The starting design is a 74-residue minibinder that lies along a strand of its target, a bacterial DUF2493 domain-containing protein.

Target: MKVIIAGSRTIADYNIVKNAIKQSGWLDEITIIVSGGARGVDQLALKFAEDYNITTTVFHPDWKKYRKGAGYKRNVEMANYGDRLIAIQRNFSKGTDHMIETMLKMNKKVFLNQFVWF

Starting design: MYPYELFESIKELILKKKPDAEIISTKEDSDGYKEVTLVHNGNFFIIGASGKYAFLQGQPDEVLEIMREVLKNQ

This is the structural model for those sequences.
Amino acid sequence: MKVIIAGSRTIADYNIVKNAIKQSGWLDEITIIVSGGARGVDQLALKFAEDYNITTTVFHPDWKKYRKGAGYKRNVEMANYGDRLIAIQRNFSKGTDHMIETMLKMNKKVFLNQFVWF
Amino acid sequence: MYPYELFESIKELILKKKPDAEIISTKEDSDGYKEVTLVHNGNFFIIGASGKYAFLQGQPDEVLEIMREVLKNQ
């Protein structure tokens, strides 16, 4: 099962990402971790894959080819490739909203952790 | 104590909207982390809080609805 792990760029706590993956109940079924390669959750997901010896596929935005839409196009490419999404969102971040909505439009399963920071 | 207030508000709203939901786990760490797991119709909710944040985990439409509502009522 190919699982996209996406979320806010401002989350730096590895335990938040590790716990979200374990709490999803999908850990034993994951064969590929899919990441957008950004700061925060995306990089922590790659660290998790390394620590647990899970294969990764990384989808980087093509900012040179697609100006302001590069992140959104990358999210559509990930949604087409992956089977499910674990979303780890801080304070309703909009980039994570797009990833969630894209997966739901494709009728693919999403597990959302919504964090509010004080 | 805003994160712990939000934690309790999330729990109260879930139980108000879903009075047949069942608390199946509670956890309190010595460092102040709190966690509650609820189940309703086979769907899990996990509520957590520490001194800096609170969170709700579950199905995306319910998470967004509950979290937006509880923050509006602040």

The binder's fourth strand pairs with the target's last: binder Lys52, Ala54, Leu56 and Gly58 make backbone hydrogen bonds to target Phe118, Val116, Gln114 and Leu112, respectively. The binder's second helix covers target Phe92 and Leu112, and its N-terminal end rests on target Phe118. Every structure and binding outcome here comes from prediction, and nothing has been measured. Each variant changes the best binder so far, called the template.

## Variant 1: Lys52Tyr, Tyr53Arg, Phe55Tyr

Binder Lys52 pairs with target Phe118, Tyr53 touches target Ile16, Phe115 and Trp117, and Phe55 also meets Phe115. With Lys52Tyr, Tyr53Arg and Phe55Tyr together, computed binding goes down. The binder cannot be placed reliably. Losing the well-packed Tyr53 ring is a plausible cause, though this variant cannot separate the three changes.

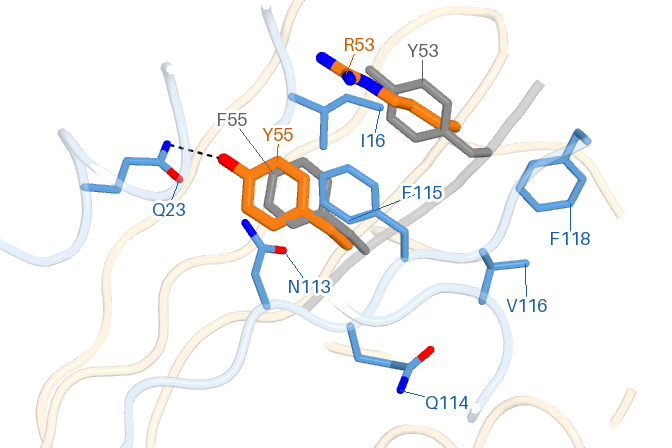
Tyr53Arg and Phe55Tyr near target Ile16, Gln23 and Phe115, with old side chains gray, new ones orange and target residues blue. Here and below, any dashes link polar atoms that lie close in one sampled model; some don't hold up in repeat predictions, and the text doesn't count them.

## Variant 2: Phe55Glu

Phe55Glu puts an acid in place of the ring lying against target Phe115. Computed binding holds about level, so the template stays. Glu55 still touches Phe115 and hydrogen-bonds to target Asn113, which may offset the lost aromatic surface.

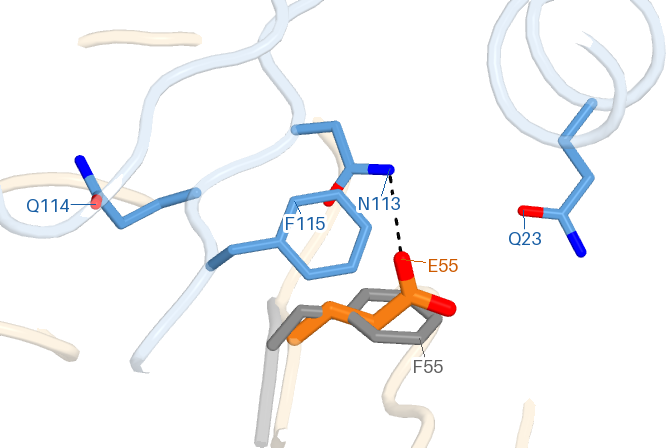
Phe55Glu beside target Asn113 and Phe115.

## Variant 3: Leu71Phe

Leu71Phe enlarges a second-helix residue that rests on target Phe92. The variant comes out behind in the prediction. The new ring keeps Phe92 and also reaches target Val116, so the contacts do not explain the setback.

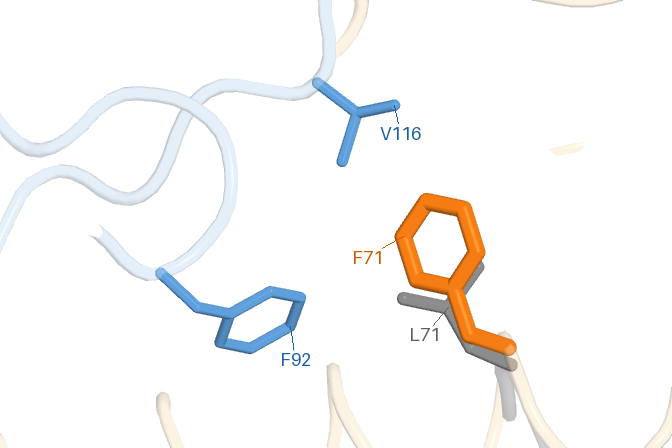
Leu71Phe with target Phe92 and Val116.

## Variant 4: Leu64Ile

In the same helix, Leu64Ile reshapes a side chain touching target Phe92 and Leu112. The prediction hardly moves. Ile64 retains only Leu112, while binder Gln57 gains a hydrogen bond to target Gln23. Reaching Phe92 from position 64 appears dispensable.

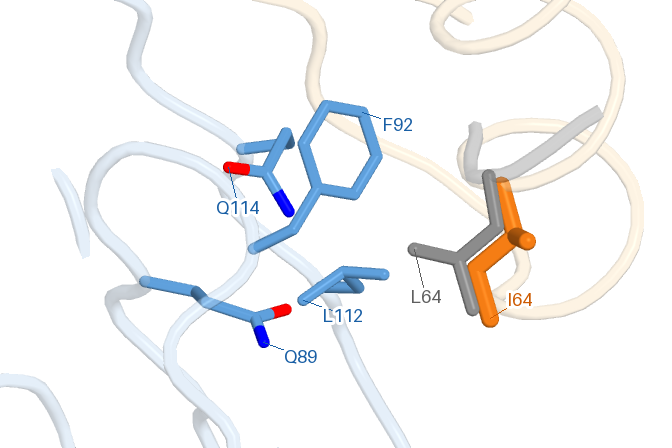
Leu64Ile near target Phe92 and Leu112.

## Variant 5: Leu71Ile

Leu71Ile moves the branch point of the leucine on target Phe92. Computed binding is essentially unchanged. Ile71 adds target Val116, and binder Arg68 forms a salt bridge with target Asp97, but these extra contacts bring no evident advantage.

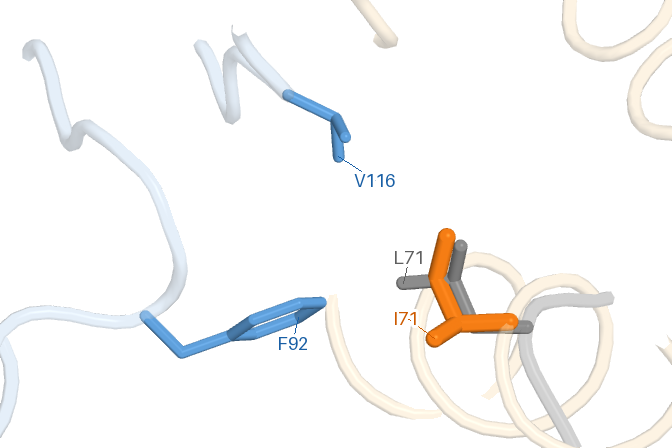
Leu71Ile with target Phe92 and Val116.

## Variant 6: Val63His

Binder Val63, in the second helix, sits against target Leu112. With Val63His, computed binding falls, and no dependable arrangement of the complex emerges. A larger, more polar ring probably fits poorly where a small hydrophobic side chain meets leucine.

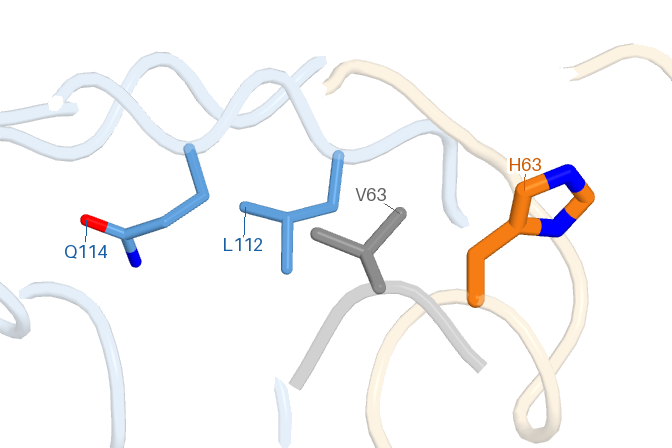
Val63His laid onto the template's pose, near target Leu112 and Gln114.

## Variant 7: Met67Tyr

Met67Tyr puts a ring where a flexible second-helix side chain touches target Phe92 and Gln114. The variant roughly ties with the template in the prediction. Tyr67 adds target Val116, while the binder's first helix shifts from target Phe118 to Trp117 and binder Lys52 loses its backbone bond. Gains and losses may cancel.

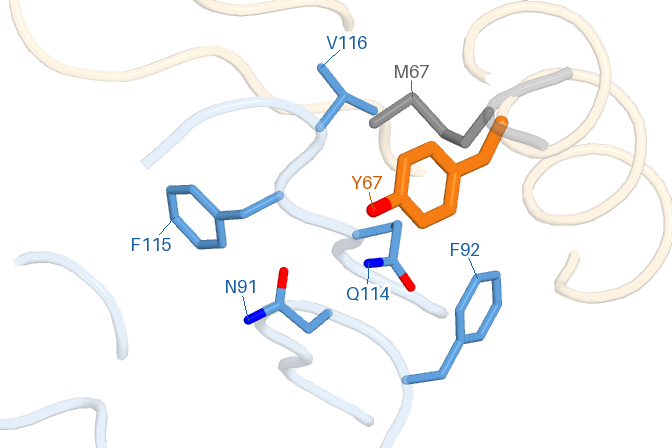
Met67Tyr among target Phe92, Gln114 and Val116.

## Variant 8: Ala54Val

Ala54Val adds bulk to a strand residue paired with target Val116. Computed binding stays about the same. The hydrogen bond survives, as is reasonable for one made by backbone atoms, and binder Met67 now touches Val116 too.

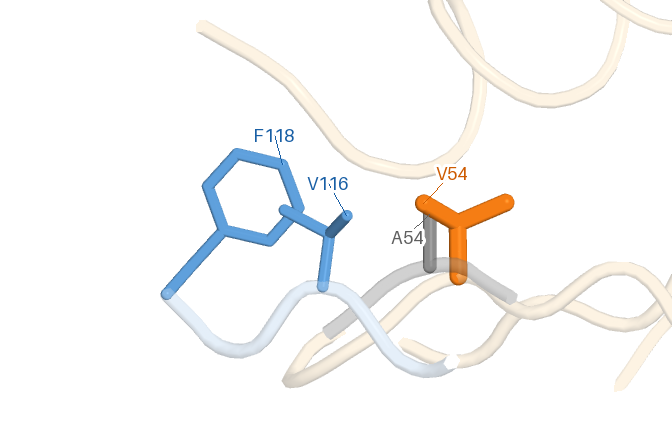
Ala54Val beside target Val116 and Phe118.

## Variant 9: Leu56Ser, Gly58Ala, Arg68Gln

Leu56Ser and Gly58Ala alter strand residues paired with target Gln114 and Leu112, while Arg68Gln alters a helix residue on target Phe92. Computed binding drops sharply, leaving the binder's placement uncertain. Serine removes hydrophobic bulk, and alanine may crowd a spot suited to glycine. Either could disturb the pairing, though a role for Arg68Gln cannot be excluded.

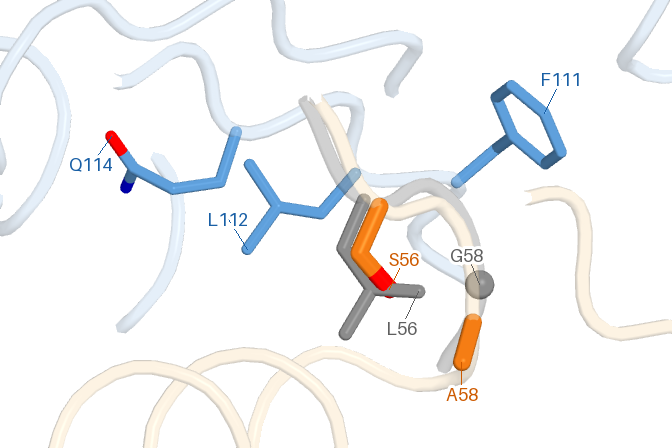
Leu56Ser and Gly58Ala opposite target Phe111, Leu112 and Gln114.

## Variant 10: Tyr2Phe

Tyr2Phe removes the hydroxyl from a loop residue lying on target Phe118. The prediction shows little difference, and the starting design remains the template. Phe2 only grazes Phe118, suggesting that this contact contributes little.

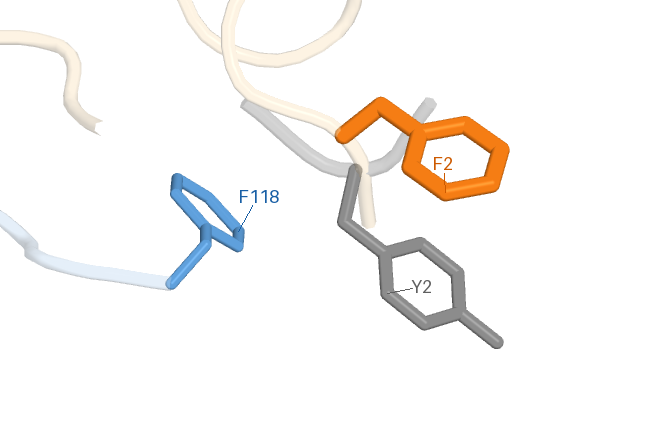
Tyr2Phe next to target Phe118.

## Variant 11: Phe55Tyr

Phe55Tyr, now on its own, adds a hydroxyl to the ring against target Phe115. Computed binding goes up, and this variant becomes the template. Tyr55 keeps the packing and hydrogen-bonds to target Gln23. Unlike glutamate, it supplies a polar group without giving up the ring, which may explain the gain. Variant 1's loss therefore probably involves its other changes.

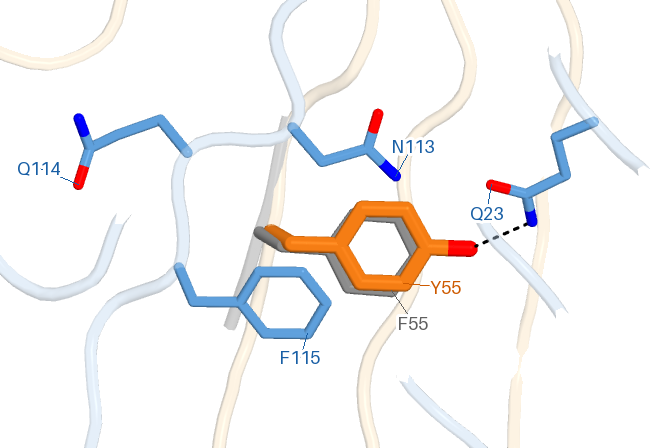
Phe55Tyr near target Gln23, Asn113 and Phe115.

## Variant 12: Lys52Asp, Tyr55Phe, Gln57Glu

Lys52Asp and Gln57Glu introduce acids at positions contacting target Phe118 and Asn113, while Tyr55Phe removes the hydroxyl bonded to target Gln23. The variant comes out far behind in the prediction, with no trustworthy binding geometry. The reversion merely restores the starting residue, so one or both acids probably add to the damage, perhaps by bringing charge close to target aromatic rings.

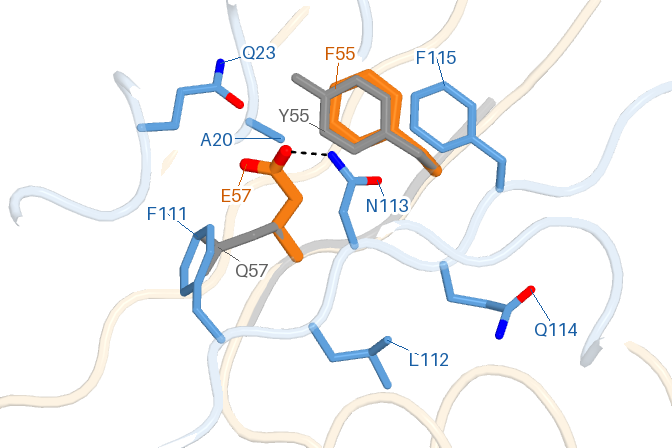
Gln57Glu and Tyr55Phe near target Gln23, Phe111, Asn113 and Phe115.

## Variant 13: Gln57Met

Gln57Met swaps the strand amide touching target Asn113 for a flexible, nonpolar side chain. This one comes out ahead in the prediction and is carried forward. Met57 contacts target Ala20, Gln23, Phe111 and Asn113, apparently filling a partly hydrophobic space between helix and strand. Binder Tyr55 trades its Gln23 hydrogen bond for packing against Asn113, so that bond seems unnecessary here.

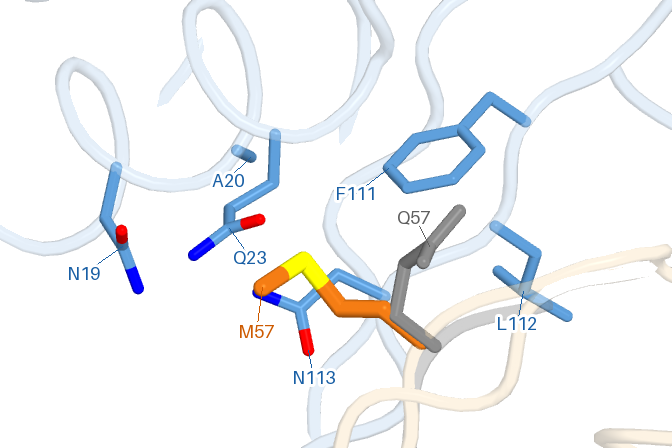
Gln57Met among target Ala20, Gln23, Phe111 and Asn113.

## Variant 14: Ile46Asp

Binder Ile46, in the third strand, leans on target Gln23. Ile46Asp sends computed binding steeply down. Asp46 scarcely reaches Gln23. Aspartate offers less packing surface and generally suits strands poorly, so both the interface and the binder's own sheet may suffer.

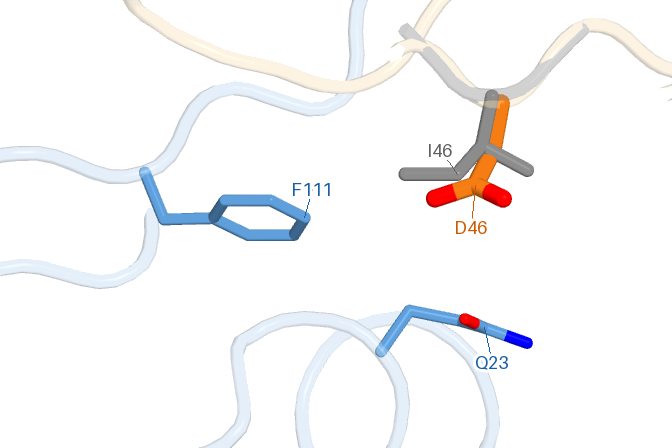
Ile46Asp near target Gln23 and Phe111.

## Variant 15: Phe44Arg

Phe44Arg changes a third-strand residue that has no consistent contact with the target. Computed binding rises, making this the new template. Arg44 hydrogen-bonds to both the backbone and side chain of target Gln23, and binder Glu35 gains a hydrogen bond to target Asn19. Arginine's length and hydrogen-bond donors probably let it engage a polar site that phenylalanine cannot.

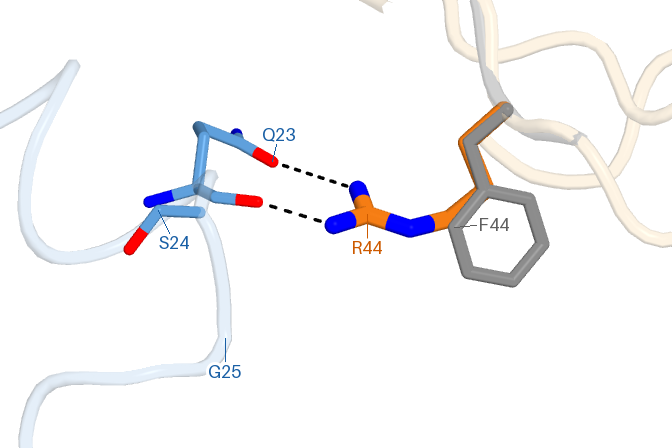
Phe44Arg beside target Gln23, Ser24 and Gly25.

## Variant 16: Glu35Lys, Tyr53Gln, Leu64Lys

Glu35Lys reverses the charge of a second-strand residue bonded to target Asn19 and Gln23. Tyr53Gln removes the ring on target Ile16, Phe115 and Trp117, and Leu64Lys replaces the leucine on target Phe92 and Leu112. Together they lower computed binding.

Lys35 only brushes Gln23, and Gln53 keeps just Trp117. Lys64 retains Leu112 and forms a salt bridge with target Asp97, but binder Ile46 and Met67 lose their contacts with Gln23 and Phe92, respectively. The combined losses probably outweigh the bridge.

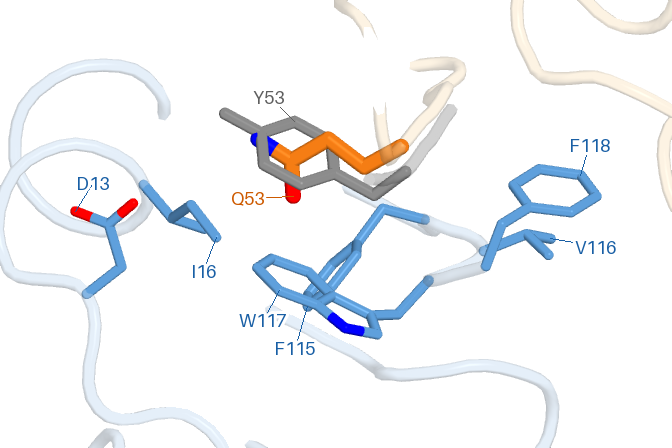
Tyr53Gln near target Ile16, Phe115 and Trp117.

## Variant 17: Pro60Ser, Leu64Arg, Leu71Met

Pro60Ser, Leu64Arg and Leu71Met all lie in the second helix. Pro60 touches target Leu104, Val110 and Leu112, Leu64 touches target Phe92 and Leu112, and Leu71 touches Phe92. The prediction puts this variant ahead, and all three changes are kept.

Ser60 makes a backbone hydrogen bond to target Val110, plausibly because serine has the amide hydrogen that proline lacks. Arg64 forms salt bridges with target Asp97 and Glu101 while lying against Ile100 and Leu112, and Met71 spans target Phe92 and Val116. Binder Glu35 loses its hydrogen bonds to the target. Longer pairing and matched charges could both help, but no single change can be credited.

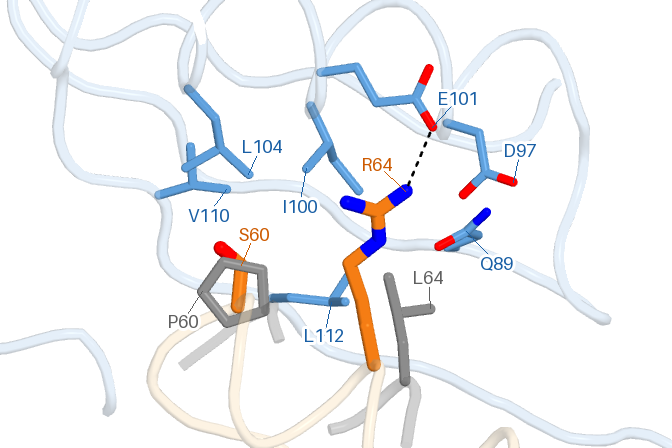
Leu64Arg and Pro60Ser near target Asp97, Glu101, Val110 and Leu112.

## What the target wants

Variant 17 is the best design overall, far ahead of the start in the prediction. It carries Phe44Arg, Phe55Tyr, Gln57Met, Pro60Ser, Leu64Arg and Leu71Met, and its interface is modelled with confidence.

Final design: MYPYELFESIKELILKKKPDAEIISTKEDSDGYKEVTLVHNGNRFIIGASGKYAYLMGQSDEVREIMREVMKNQ

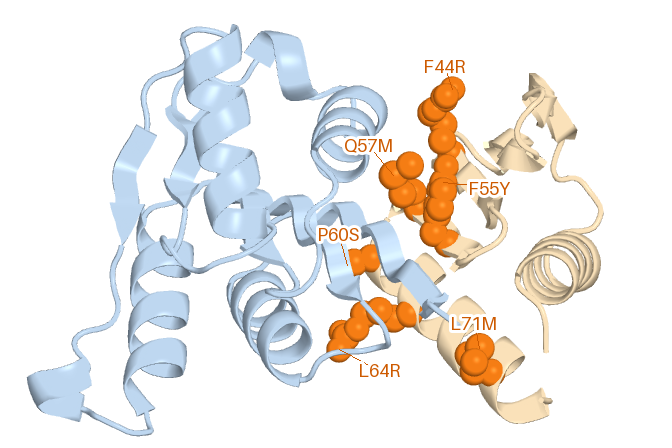
The final complex, with the target pale blue, the binder pale orange and side chains that differ from the start as orange spheres.

The predictions favor a binder whose backbone pairs with target Val110 through Phe118, using positions 52, 54, 56, 58 and 60. Along that strand, they favor tyrosines at 53 and 55 against target Phe115, and nonpolar methionine at 57 toward target Ala20 and Phe111. Near target Gln23, they prefer hydrophobic isoleucine at 46 and arginine at 44, although the arginine's hydrogen bonds are not among the final model's contacts.

On the binder's second helix, the predictions favor a small hydrophobic residue at 63 against target Leu112, and hydrophobic packing from 67 and 71 over target Phe92. Arginines at 64 and 68 complement the target's acidic patch, though their separate worth is untested. The changes to avoid are aspartate at 46, histidine at 63 and phenylalanine at 71. Combined changes also warn, less certainly, against acids at 52 and 57, losing the ring at 53, and disturbing Leu56 and Gly58.